# Side-chain replacements in a minibinder for a Spo0A homolog

The target is a stage 0 sporulation protein A (Spo0A) homolog from Bacillota: MAGEQLDVLIVDDQAGVRFLLEIVVKEAGHRVHTAQNGLEAIEFAQSKRPDLIFMDVRMPLIGGLEALGEIKATNSMVQIIIMTAYGSEKTVSEAMKKGAYCCIAKPFDVNEIKELLDKFVYWRSHLAETAAGGY

The starting design is a 66-residue minibinder: SFSREEKIRIYRGLIRIYSGKFRGFTEALEEAERSGDEEAAEIARGLQEDASFFLMLYRLLLHFAQ

The predicted pose of the binder on its target:
Amino acid sequence: MAGEQLDVLIVDDQAGVRFLLEIVVKEAGHRVHTAQNGLEAIEFAQSKRPDLIFMDVRMPLIGGLEALGEIKATNSMVQIIIMTAYGSEKTVSEAMKKGAYCCIAKPFDVNEIKELLDKFVYWRSHLAETAAGGY
Amino acid sequence: SFSREEKIRIYRGLIRIYSGKFRGFTEALEEAERSGDEEAAEIARGLQEDASFFLMLYRLLLHFAQ
Repeated sequence: MAGEQLDVLIVDDQAGVRFLLEIVVKEAGHRVHTAQNGLEAIEFAQSKRPDLIFMDVRMPLIGGLEALGEIKATNSMVQIIIMTAYGSEKTVSEAMKKGAYCCIAKPFDVNEIKELLDKFVYWRSHLAETAAGGY
Repeated sequence: SFSREEKIRIYRGLIRIYSGKFRGFTEALEEAERSGDEEAAEIARGLQEDASFFLMLYRLLLHFAQ
């Protein structure tokens, strides 16, 4: 499974959270980009087309659910993991309806992020093999 | 090293403390929302978010100490 490197965008208005996630994603072997709010996330996705976005829900200006909707509407191939507060069942439901790849709750731990990245890479690799082989 | 073992013990203790704080502030937030006390809810939410950040920080520090 080594060798598949993603372009990952981290979107959170808290600089500390961006820094923590950047460290984890880089340790997993991926390229990292950051954005501070939903507007920056939308602009980045339109110009750079990252493979995967980790995006917080509560941010000033444009929040994560609105940004999710805008990004999916203009680039359906970008996958978005919504980061939300513990116990946010309504937020999770809305995120999934808007096309989020999945949701994770804060506070997360390092292994959750690493496993999610590995699973995403594995799934993309096997989807490509399945399509090519017709099975 | 011997200092590695001390770091691990310290970070695990901090994680335990902040896990308790996070649960307590989560309960306070739920109670404030149930009672319609918006000022209390805003305060509890901020405390919960702070606890969440430190919990994530100490989990990361533990990861690197191990």

The site on the target combines a helical surface, including G16, V17, L20, I23, E27, V110 and K114, with loops that carry Q14, R58, Y86 and the stretch from K106 to D109. The binder meets it mostly through its second helix, while its first helix reaches the target's Y86 and P107. All structures and binding effects here are computed, not measured, and may be mistaken.

## Round 1: F53S+L55K+F64V

On the binder's second helix, F53 rests on target G16 and L20, L55 on target P107, and F64 on target I23 and E27. Following these replacements, the complex is predicted to be less stable.

The variant has no reliable placement on the target. Lost hydrophobic contact is a plausible cause, though no single replacement can be blamed. The starting design remains the current lead.

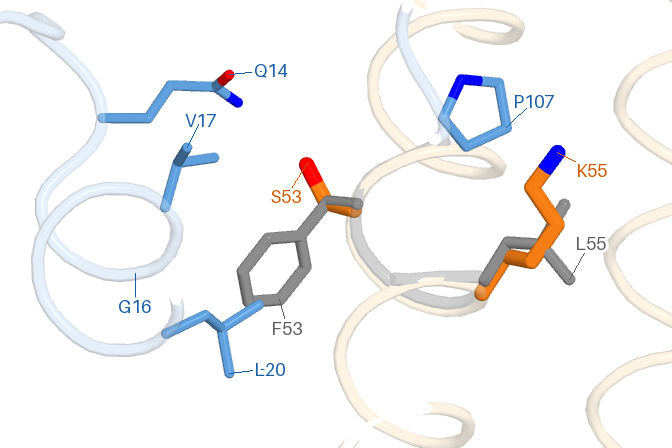
F53S and L55K overlaid on the earlier pose near target G16, L20 and P107, with old side chains gray, new ones orange and target residues blue. The close-ups each come from a single predicted structure, whose polar contacts are dashed; the text counts only contacts that most of the models share.

## Round 2: F53W+F64S

The binder's ring over target G16 and L20 grows, while its ring beside target I23 and E27 gives way to a small polar group. The change seems to hurt predicted binding.

How this variant docks is uncertain. Tryptophan may crowd the target helix, serine may leave I23 uncovered, or both.

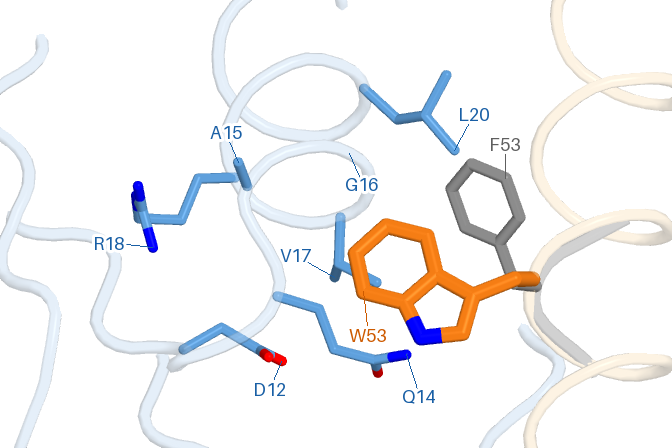
F53W overlaid on the earlier pose, beside target G16, V17 and L20.

## Round 3: F22L+L60K+H63M

Binder F22 touches target Y86 and P107, L60 sits against target L20, I23 and V110, and H63 hydrogen-bonds to target E27 and K114. These replacements may render the binder less potent than the current lead, according to the prediction.

No dependable binding geometry emerges. A charged lysine among nonpolar side chains is one suspect, and the loss of histidine's hydrogen bonds is another.

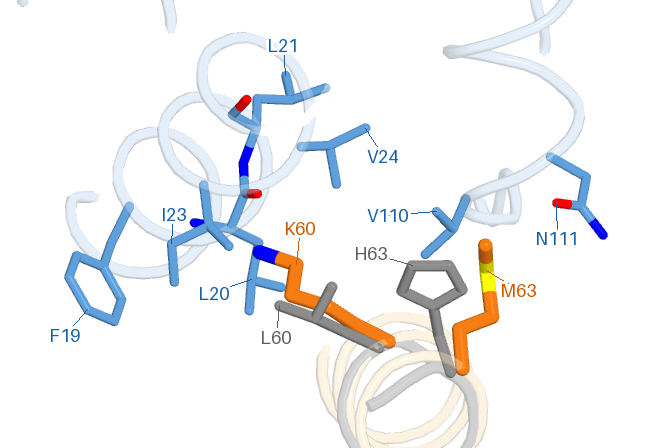
L60K and H63M overlaid on the earlier pose, near target L20, I23 and V110.

## Round 4: L55V

Binder L55, on the second helix, leans on P107 in the target's loop. If it becomes valine, the complex is expected to form far more readily.

V55 still touches the proline, and binder H63 gains packing against target E27. The shorter side chain may let the helix settle more closely, although such modest contact changes do not fully explain so large a gain. This variant becomes the current lead.

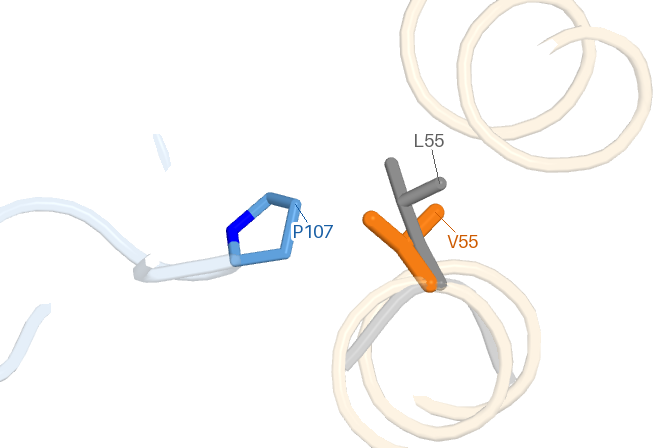
L55V beside target P107.

## Round 5: E49Y+R59I+F64D

In the current lead, E49 only grazes target Q14 and R58, and F64 covers target I23 and E27. Binder R59 hydrogen-bonds to the target backbone at P107 and F108 and forms a salt bridge with D109. Following the replacements, the modelled complex is far less stable.

Its arrangement is unresolved. Isoleucine cannot make arginine's side-chain hydrogen bonds, and aspartate would bring negative charge close to target E27, so either could contribute.

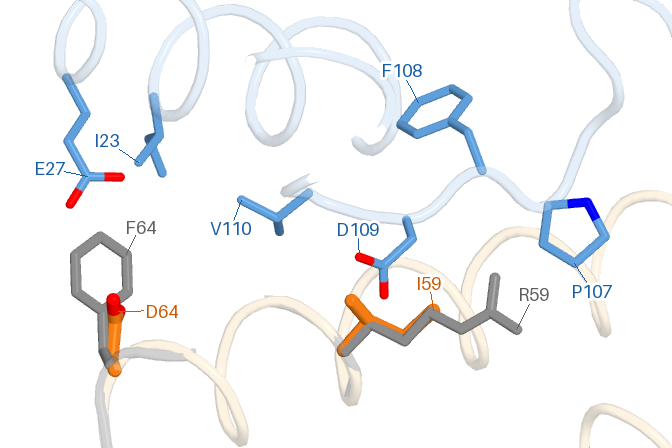
R59I and F64D overlaid on the earlier pose, near target I23, E27, P107 and D109.

## Round 6: M56I

Binder M56 lies against target K106, P107 and F108, in the middle of the interface. The M56I change seems to hurt predicted binding badly.

This replacement alone leaves the binder without a convincing docked position. Both residues are hydrophobic, so shape is the likely issue: slender, flexible methionine may reach where isoleucine, branched near the backbone, cannot.

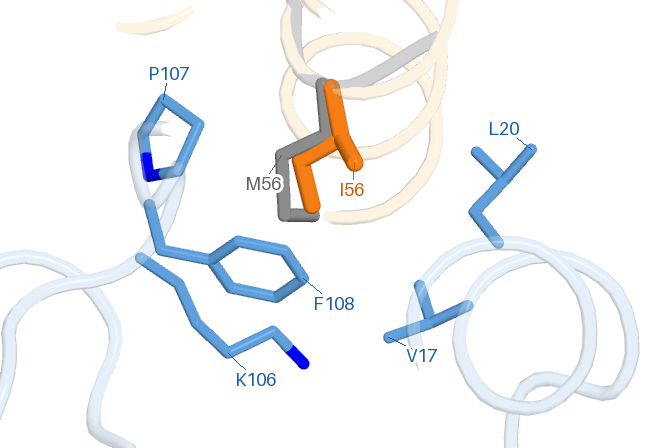
M56I among target V17, L20, K106, P107 and F108.

## Round 7: R59M+H63K

Binder R59 holds the target's loop backbone and D109, while H63, a helical turn along, bonds to target E27 and K114. This pair of replacements is predicted to render the binder far less potent than the current lead.

The new contacts cannot be read with confidence. Methionine lacks arginine's charge and hydrogen-bond donors, and lysine could be repelled by target K114 even while attracted to E27.

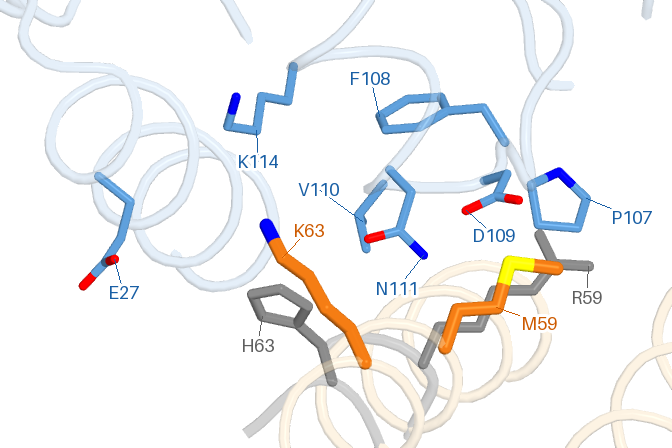
R59M and H63K near target E27, F108, D109 and K114.

## Round 8: R59N+H63M

The same binder positions, facing the target's loop and its E27 and K114, now receive a short amide and a nonpolar chain. With these replacements, the complex is expected to form far less readily.

No trustworthy pose results. Asparagine can donate hydrogen bonds but is probably too short to stand in for arginine, and methionine cannot reproduce histidine's polar contacts.

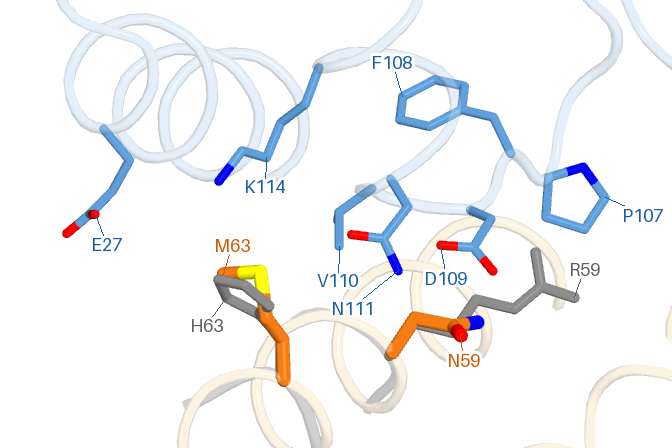
R59N and H63M near target E27, P107, D109 and K114.

## Round 9: E30T+S52I+F64N

Binder E30, on the first helix, brushes target Y86. On the second, S52 meets target P107 and F64 meets target I23 and E27. Following the replacements, the computed complex is far less stable.

The binder's position is unclear. Isoleucine may be too bulky for the space that serine occupies, though putting polar asparagine at 64 could matter as much.

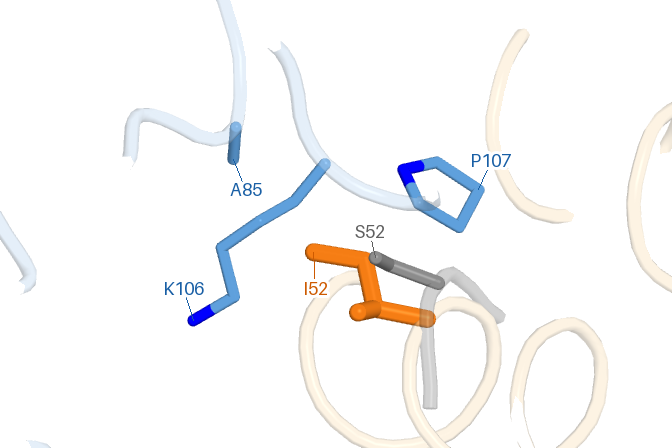
S52I beside target A85, K106 and P107.

## Round 10: L57M

Binder L57, on the second helix, touches target L20. The L57M change seems to hurt binding in the prediction.

M57 touches the same residue, so the contacts do not explain the drop. Methionine's greater flexibility may cost something without bringing a new partner within reach.

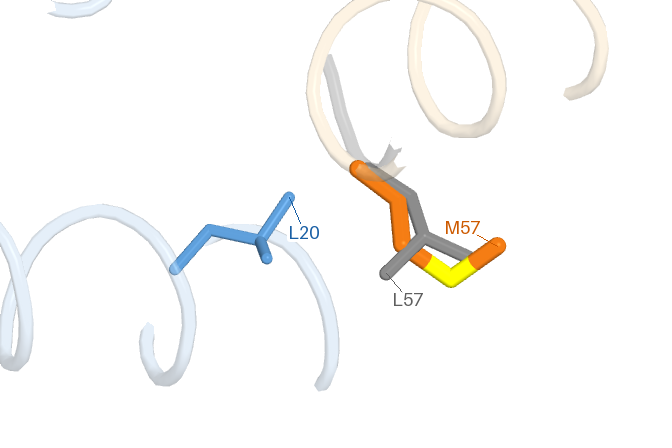
L57M beside target L20.

## Round 11: F22P+F53T

In the current lead, F22 contacts target P107 and F53 lies over target G16 and L20. Replacing both rings may render the binder far less potent, as modelled.

P22 makes no consistent target contact, while T53 hydrogen-bonds to target Q14 and touches V17. Binder M56 picks up target L20, and H63 loses its packing on target E27. The new hydrogen bond apparently does not make up for what the rings provide.

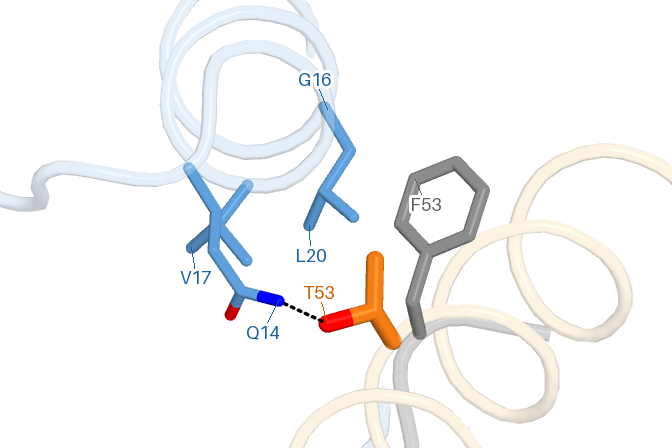
F53T among target Q14, G16, V17 and L20.

## Round 12: F22P

Here only the first-helix ring against target P107 is replaced. If the binder undergoes F22P, its complex is predicted to form less readily.

P22 now touches target Y86 instead. Proline lacks a backbone amide hydrogen and may distort the helix as well as shrinking the side chain. The loss is smaller than in round 11, suggesting that F53T does additional harm there.

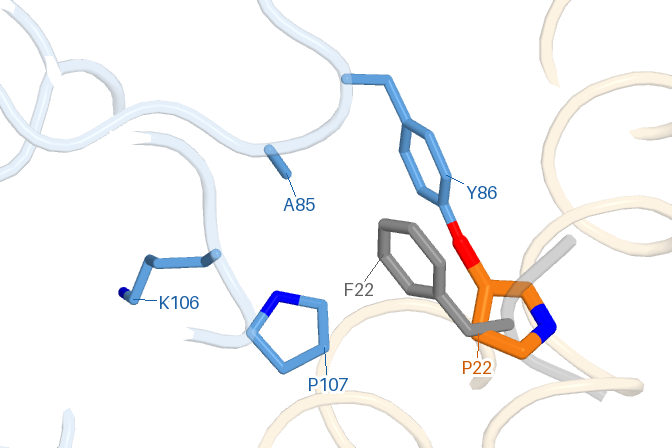
F22P near target Y86 and P107.

## Round 13: T26E

Binder T26, on the first helix, rests against target Y86. The T26E change seems to do essentially nothing to predicted binding.

E26 has no lasting contact with the target, which suggests that the threonine's contact is dispensable. The current lead keeps T26 and still carries only L55V.

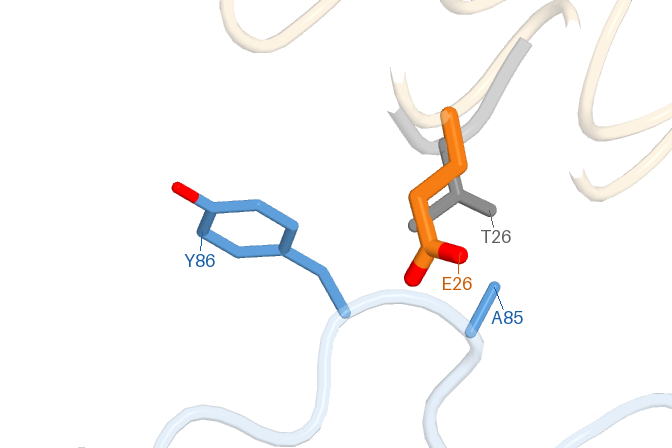
T26E near target A85 and Y86.

## Round 14: E49D+L60V

Binder E49 only skims target Q14 and R58, while L60 contacts target L20, I23 and V110. Shortening both side chains is predicted to render the binder more potent than the current lead.

D49 forms a salt bridge with target R58, and V60 keeps only L20 of the leucine's partners. Binder M56 gains target V17, while R59 loses its packing on target D109. Better charge pairing, a closer fit or both could be responsible. Both replacements join L55V in the current lead.

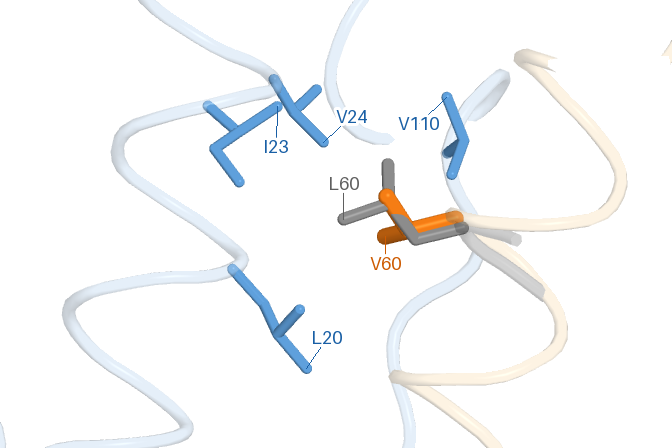
L60V near target L20, I23, V24 and V110.

## Round 15: F53T+V55Y

Binder F53 covers target G16 and L20, and V55 sits on target P107. If the first shrinks to threonine and the second grows to tyrosine, the complex is expected to form far less readily.

The variant cannot be placed reliably. Threonine probably covers less of the flat surface at the target's glycine, and tyrosine may be too large where valine outperforms leucine.

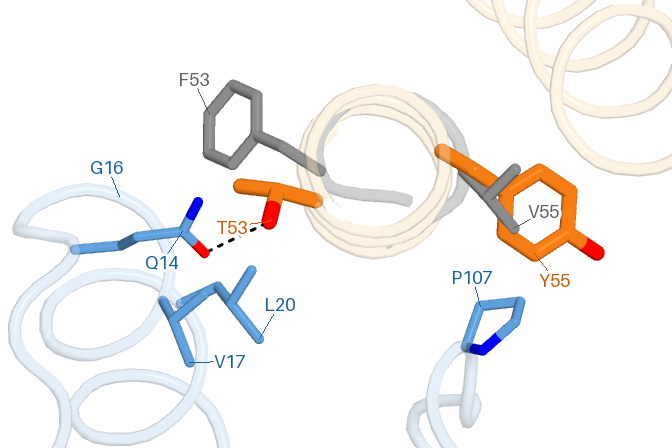
F53T and V55Y near target G16, L20 and P107.

## Round 16: R45K+D49V+F64E

Binder R45 lies against target R58 despite their like charges, D49 pairs with that same arginine, and F64 contacts target I23 and E27. Following the replacements, the predicted complex is far less stable.

Its geometry is in doubt. Valine cannot form the salt bridge, lysine keeps a positive charge near target R58, and glutamate may repel target E27. Their shares of the loss cannot be separated.

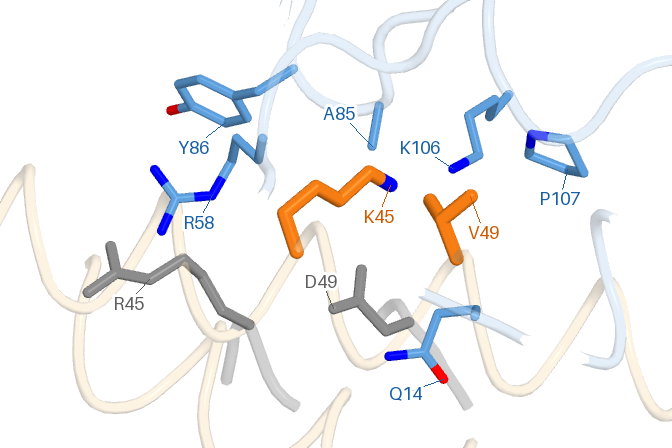
R45K and D49V near target Q14, R58 and Y86.

## Round 17: V55Q+H63I

Binder V55 makes a nonpolar contact with target P107, and H63 hydrogen-bonds to target E27 and K114. The change seems to hurt modelled binding severely.

No clear binding mode appears. Each replacement reverses the local chemistry, offering a polar amide to the proline and a hydrocarbon to the charged pair, so either may be a mismatch.

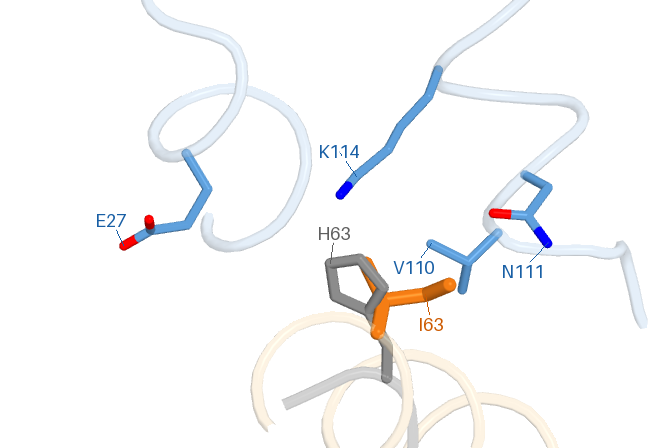
H63I near target E27, V110 and K114.

## Round 18: S19T+Q48A+F64L

Binder S19, on the first helix, has no persistent target contact. Q48 lightly touches target R58 and A85, and F64 rests on target I23 and E27. Together these replacements may render the binder more potent than the current lead, the prediction indicates.

T19 stays out of regular contact, A48 nestles against target Y86, and L64 just reaches target E27. Binder R45 gains packing on Y86 and D49 a hydrogen bond to it, while T26 loses its contact there. Alanine may make room for the tyrosine against the second helix, but no replacement is tested alone. All three are carried forward.

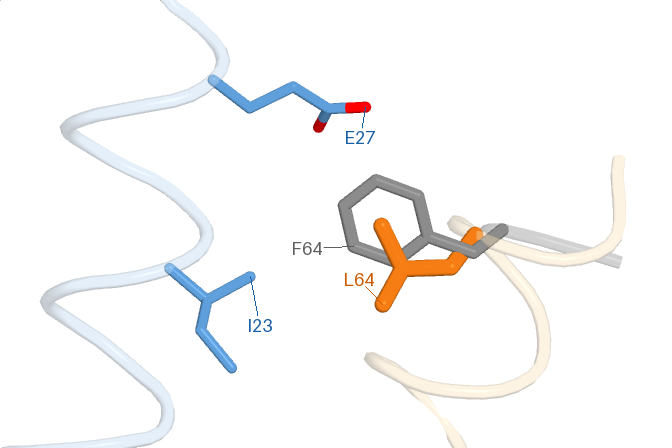
F64L beside target I23 and E27.

## The top-ranked design: S19T+Q48A+E49D+L55V+L60V+F64L

The round 18 variant is the best overall, with a confidently modelled interface and far better predicted binding than the start: SFSREEKIRIYRGLIRIYTGKFRGFTEALEEAERSGDEEAAEIARGLADDASFFVMLYRVLLHLAQ

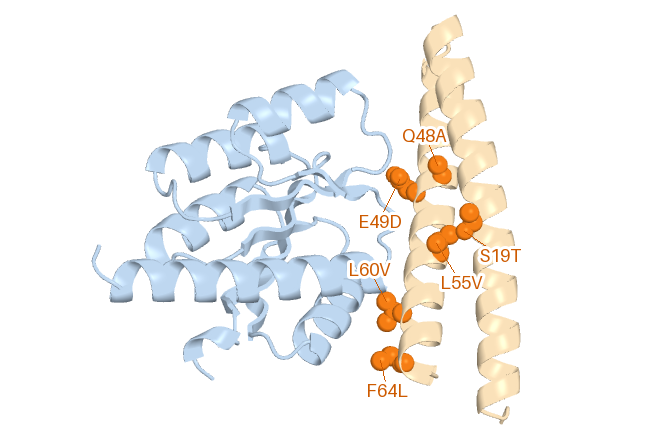
The whole final complex, with the target pale blue, the binder pale orange and the side chains that differ from the start as orange spheres.

## What this target wants from a binder

The predictions favor a hydrophobic center with closely matched shapes. Single replacements give the clearest evidence: valine over leucine at binder position 55 against target P107, methionine over isoleucine at 56 against target K106 to F108, and leucine over methionine at 57 against target L20. They also favor keeping phenylalanine at 53, over target G16 and L20, and at 22, beside target P107.

Around that center, the favored designs keep specific polar partners. Binder R59 bonds to the target's loop backbone, and H63 meets target E27 and K114. Binder D49 pairs with target R58 or, in the best design, hydrogen-bonds to target Y86. Compact residues at 48, 52 and 60 suit that design, and position 64 accepts leucine in place of a ring. These preferences come from combined replacements and are less certain.

The predictions argue against proline at binder position 22 and isoleucine at 56. More tentatively, they discourage bulky or polar residues at 55, lysine at 60, acidic residues at 64 near target E27, and giving up the hydrogen bonds at 59 and 63.